Mutating a minibinder against a CENP-V/GFA domain protein

The target is a CENP-V/GFA domain-containing protein from Rhodobacterales.

Target sequence: MREGWRDEPAARGGCQCGRVRYSVPAGPKKSTVCHCRMCQRATGNAFAPLLEVPTADVVWEGTPAVWASSSVAERGFCATCGTPLFYRSDETTELMAGTLAGFDFRPIANHGIEGRVGWLGGLAALPDRATRPELLSRVVSHQAPDE

Starting minibinder: GLEDRIDFNFRRSASVSDREFRRLRRLARRRARRAARQLLRRLPNRDNLRVRARVRVGRSRDGDLMFRATVQVFDRDGDEAIIQRVVVLRVRRQ

All structures and effects described here are computed rather than measured, with each effect resting on the score a structure prediction model gives the interface.

The first trial makes A81->S in a binder loop and is predicted to be neutral. The alanine only grazes target G62 and T63, whereas the serine hydrogen-bonds to T63 through both its backbone and its hydroxyl. These bonds may do little more than replace ones made to water. The starting design remains the parent, the best design so far, on which each mutation is made and judged.

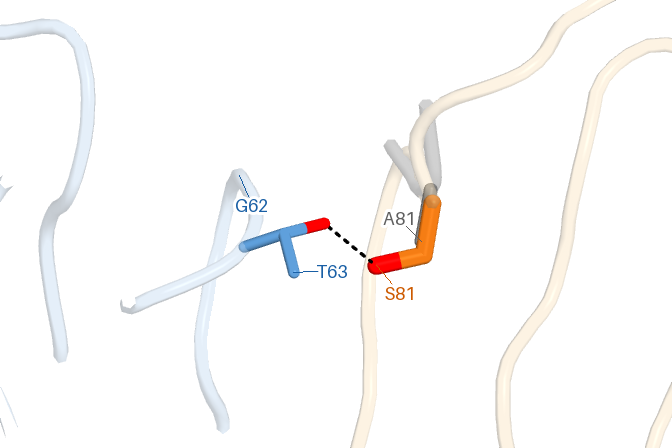
Binder A81->S beside target G62 and T63, with the old side chain gray, the new one orange and target residues blue. Dashes in these pictures mark polar contacts in a single prediction; the text follows the consensus of the predictions, so the two can differ.

R85->V, in the binder's fourth strand, is predicted to diminish binding sharply. The arginine hydrogen-bonds to the backbone of target A56, and with valine the model can no longer place the binder reliably. Valine generally suits a strand, but its short side chain has no hydrogen-bond donor, so the likely problem is that it cannot replace this link.

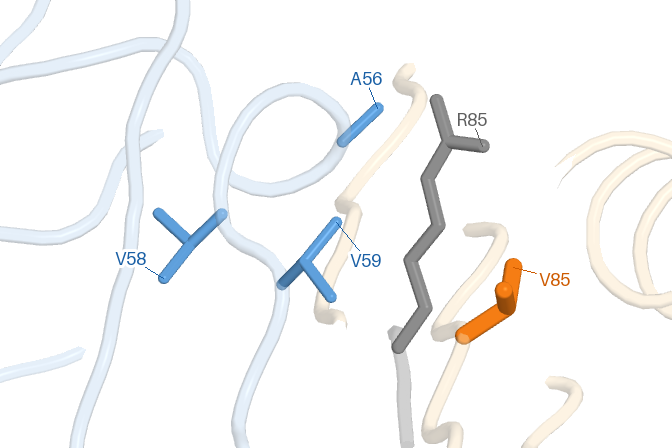
R85->V laid onto the parent's pose, with target A56, V58 and V59.

One position earlier, Q84->R is far inferior by the score. Binder Q84 pairs backbone to backbone with W60, in a target strand, and also rests against that tryptophan. The arginine variant has no dependable docked position, so its contacts cannot be read. A longer, charged side chain may fit poorly where the two strands meet.

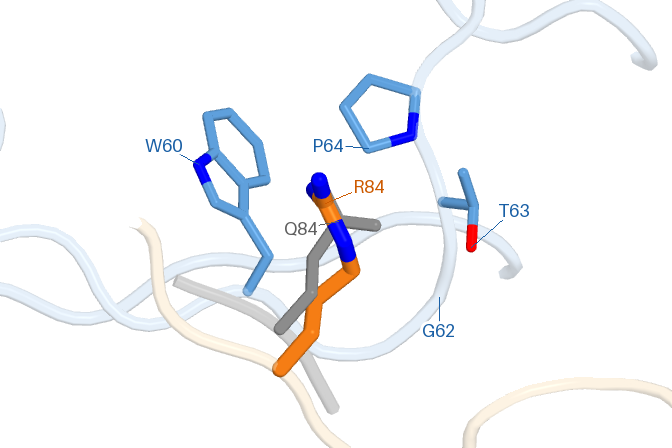
Q84->R with target W60, G62, T63 and P64.

In the binder's third strand, Q72->F is predicted to be deleterious. The glutamine lies just within reach of target T63, while the phenylalanine finds no lasting partner on the target. A new salt bridge elsewhere, from binder R61 to target D90, does not make up the difference. So little direct contact is lost that the cause is unclear.

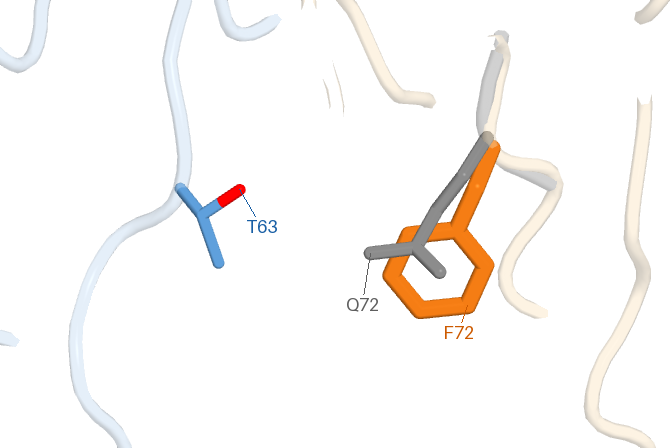
Q72->F near target T63.

The next trial, Q84->T, brings a large drop in predicted binding. Threonine keeps the main-chain hydrogen bond to target W60 but loses the packing that glutamine makes against it. This suggests that strand pairing alone is insufficient here. With threonine short and branched, and arginine long and charged, the position seems to need something close to glutamine's reach and neutrality.

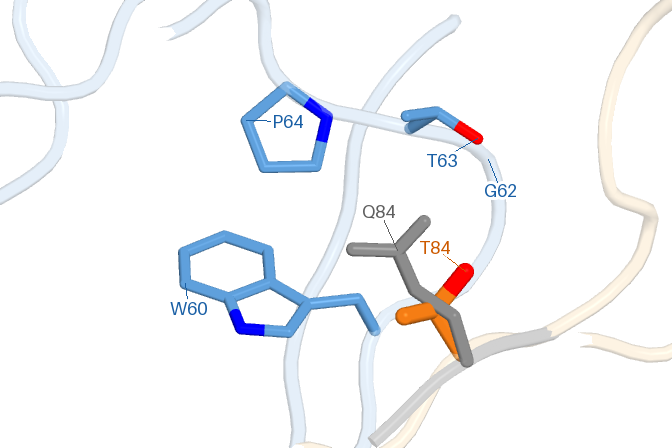
Q84->T with target W60, G62, T63 and P64.

R85->Q scores about level with the parent and is not carried forward. Glutamine preserves the hydrogen bond to the backbone of target A56 and also lies against target V59. Taken with the valine result, this implies that the positive charge is dispensable, provided the side chain is long enough and can donate a hydrogen bond.

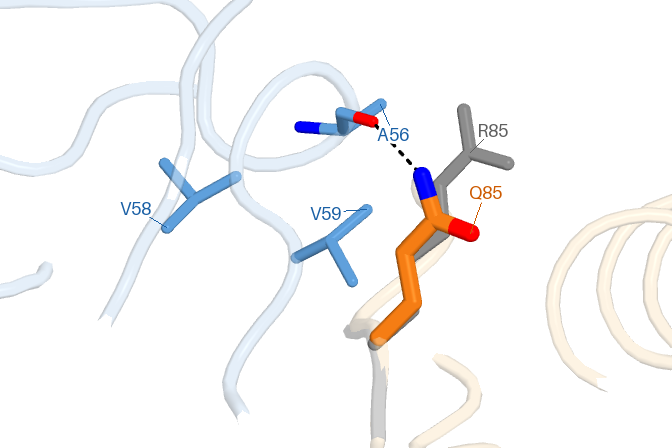
R85->Q with target A56, V58 and V59.

Q72->H is predicted to be strongly deleterious. Like phenylalanine, histidine gives up the glancing contact with target T63 and forms no stable replacement. Further off, binder R68 gains a salt bridge to target D90, binder V88 shifts from target T55 and E91 onto D90, and binder R90 stops packing against E91. Both rings tried at position 72 fare poorly, so the flexible glutamine may help the binder's sheet sit against the target, though the contacts do not establish this.

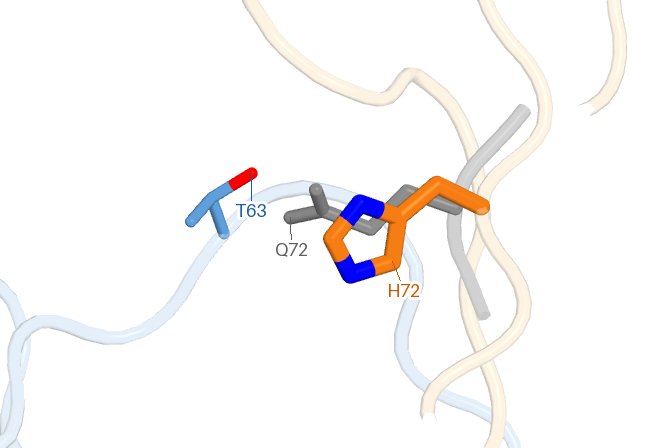
Q72->H near target T63.

In the binder's first helix, L39->V is greatly inferior by the score. Leucine only brushes target V59, yet with valine the model settles on no convincing complex. That marginal contact hardly accounts for the effect. Valine is smaller and less favorable in a helix, so it may disturb the binder's own packing.

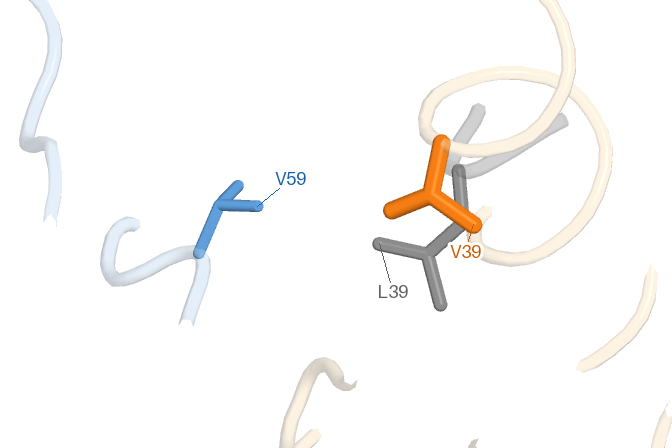
L39->V near target V59.

L39->H is likewise predicted to diminish binding severely. The light contact with target V59 again gives way to an uncertain binding mode. Histidine restores bulk but is flat and polar, and the two substitutions together suggest that leucine's shape and hydrophobicity both matter, perhaps for holding the helix against the sheet.

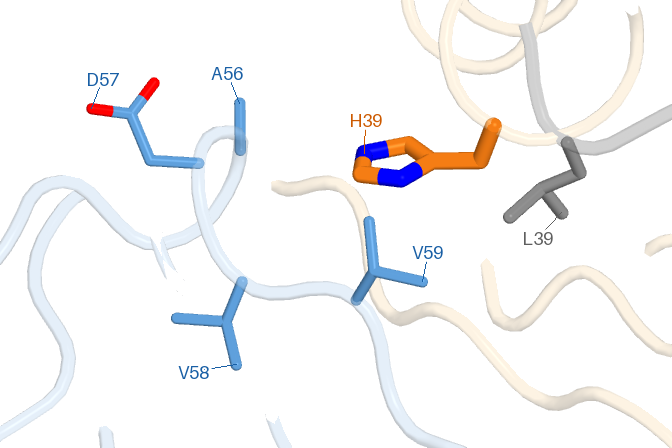
L39->H laid onto the parent's pose, with target A56, D57, V58 and V59.

Back on the fourth strand, V86->W is inferior to the parent by the score. Tryptophan keeps valine's contact with target T55 and extends to target R88. Binder R68 moves away from the like charge of R88 and forms a salt bridge with target D90, while binder Q84 gains hydrogen bonds to target G62 and T63. Against these gains, binder V88 loses its packing on target T55 and E91. The bulky ring may force a less comfortable fit, a cost that the added contacts would not reveal.

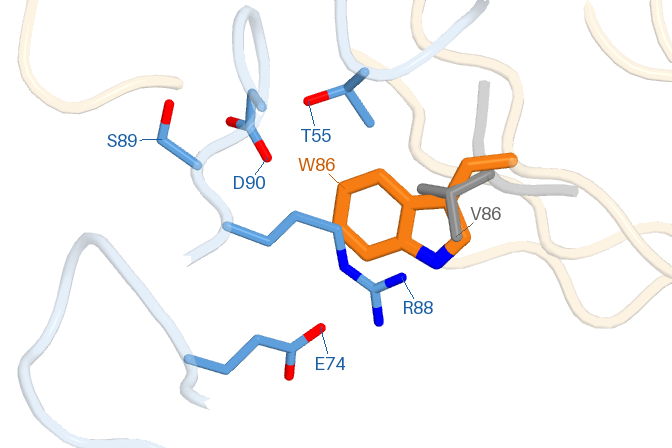
V86->W with target T55, E74, R88, S89 and D90.

R42->G, in the first helix, is predicted to be highly deleterious. The arginine hydrogen-bonds to target S23 and lies across target V59, and glycine, having no side chain, keeps neither interaction. Glycine also tends to destabilize helices, so lost contacts and a looser helix could both contribute.

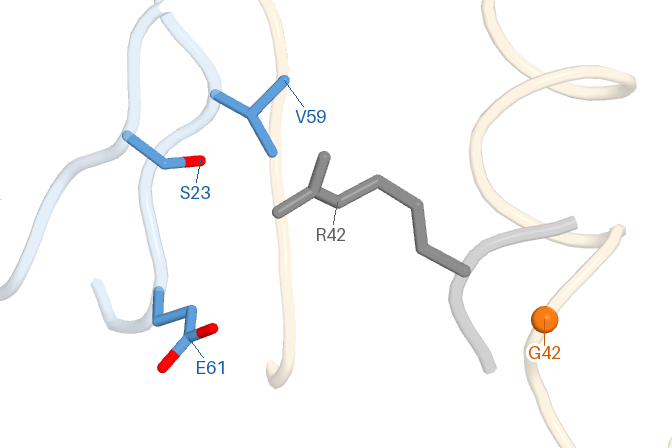
R42->G with target S23, V59 and E61.

V86->N is predicted to boost binding, and the variant becomes the parent. Asparagine sits against target T55 as valine did. Binder R68 now packs and forms a salt bridge with target D90, while binder V88 leaves target T55 and E91 and binder R90 loses its packing on E91. A small amide plausibly suits the polar surroundings of target T55 and R88 better than valine or tryptophan does. The R68 bridge cannot be the whole explanation, since it also appears with V86->W and Q72->H, both of which score worse than their parent.

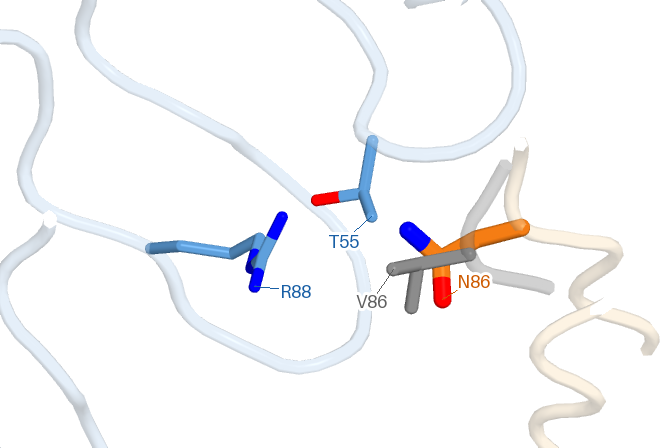
V86->N with target T55 and R88.

Made on this new parent, A81->P is far inferior by the score. In this background the backbone of binder A81 hydrogen-bonds to target T63, whereas proline merely skims G62 and T63. Proline lacks an amide hydrogen and restricts the backbone, and either property could break a bond that alanine and serine can both make. Binder R68 also loses its packing on target D90, and new hydrogen bonds from binder Q84 to target G62 and T63 do not compensate.

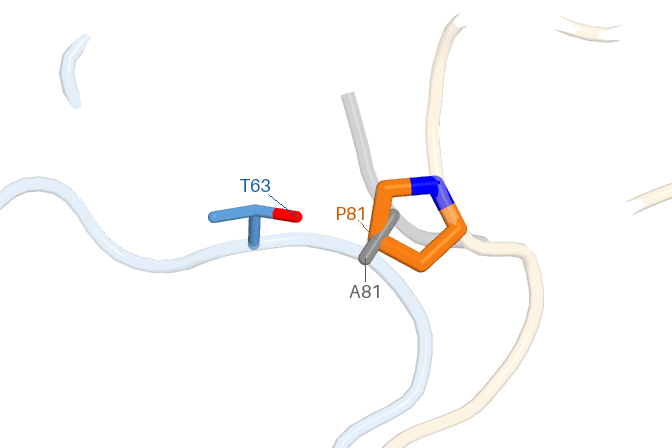
A81->P beside target T63.

With R68->Q, in the third strand, predicted binding falls steeply. In the parent this arginine forms salt bridges with target E74 and D90, although it also sits near the positive target R88. Glutamine still lies against D90 and hydrogen-bonds to it, but cannot form ion pairs. Attraction to the acidic residues apparently outweighs any repulsion from R88. The same substitution is neutral at position 85, where the hydrogen-bond partner is an uncharged backbone.

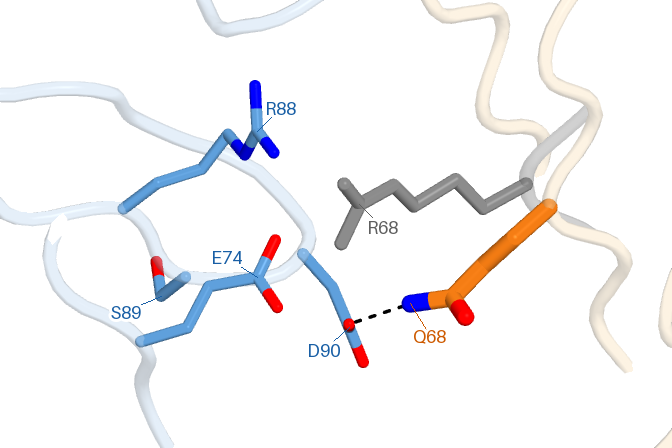
R68->Q with target E74, R88, S89 and D90.

R56->K, in the binder's second strand, is predicted to be beneficial and joins V86->N in the parent. The arginine, which pairs with target E74 in the starting design, pairs with target D90 once N86 is present. Lysine makes no persistent contact with the target, so a salt bridge disappears while the score improves. The contacts do not explain this. One possibility is that binder R56 and R68 compete for the same acidic patch, which R68 serves better alone.

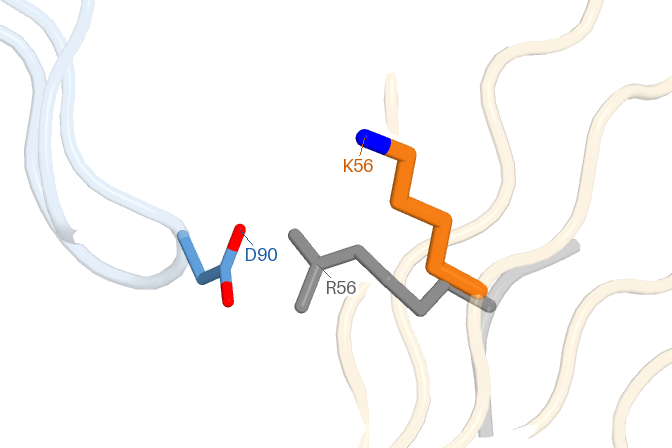
R56->K near target D90.

Tried again on the updated parent, R85->Q is predicted to be neutral, and arginine stays. Both side chains hydrogen-bond to the backbone of target A56 and rest against target V59. The same result in two backgrounds supports the inference that reach and hydrogen bonding matter more here than charge.

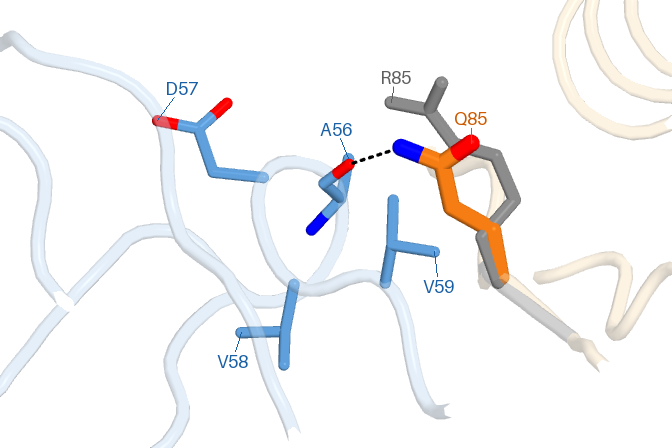
R85->Q with target A56, D57, V58 and V59.

V91->I, toward the end of the fourth strand, leaves the score essentially unchanged and is not kept. Neither residue engages the target consistently. Both are hydrophobic, branched and comfortable in a strand, so the extra carbon presumably changes little.

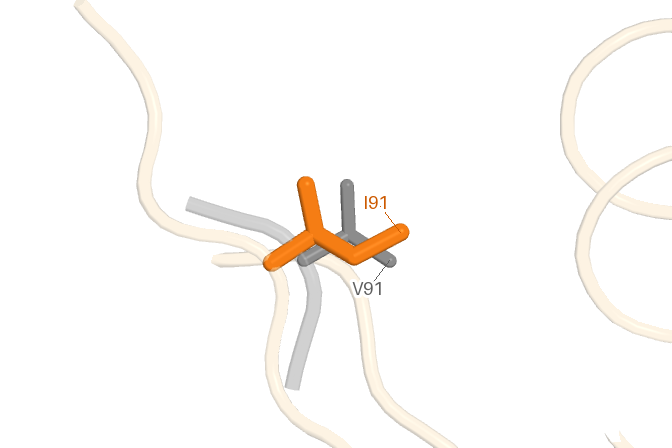
V91->I, with no target residue close enough to be drawn.

The best design overall carries V86->N + R56->K. It is far superior to the starting design by the score, and its interface is predicted with confidence.

Final minibinder: GLEDRIDFNFRRSASVSDREFRRLRRLARRRARRAARQLLRRLPNRDNLRVRARVKVGRSRDGDLMFRATVQVFDRDGDEAIIQRNVVLRVRRQ

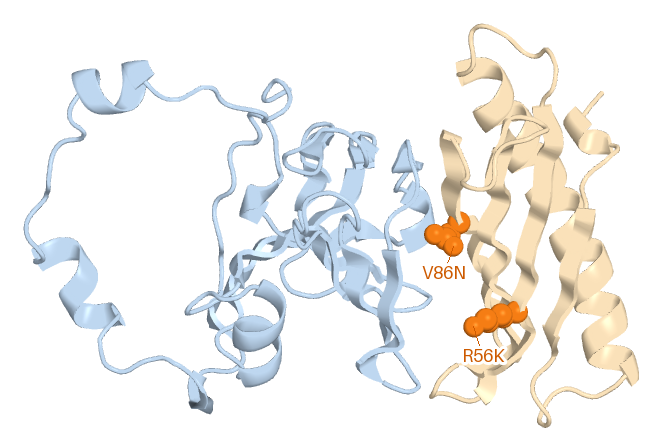
The final complex, with the target pale blue, the binder pale orange and the side chains changed by V86->N + R56->K as orange spheres.

For this target, the predictions favor a binder strand laid along target residues 59 to 63, with the backbones of binder I82 and Q84 bonded to target G62 and W60, respectively. Glutamine is preferred at binder position 84, where it also packs against W60, and binder I83 covers target V59 and E61. Position 85 takes a long hydrogen-bond donor, arginine or glutamine, that reaches the backbone of target A56. At position 86, beside target T55, the small polar asparagine does best of the residues tried. The loop leading into this strand accepts alanine or serine at position 81, either of which lets the backbone bond to target T63.

Around that strand, the predictions favor arginine at binder position 42, against target S23 and V59, and at position 68, against target E74 and D90, while binder R90 supplies a further salt bridge to target E91. Lysine is preferred to arginine at binder position 56. Binder L39 and Q72 are best retained even though they scarcely meet the target. The changes to avoid, by these predictions, are threonine or arginine at 84, valine at 85, a bulky ring at 86, proline at 81, glycine at 42, loss of the charge at 68, aromatic rings at 72, and a smaller or more polar residue at 39.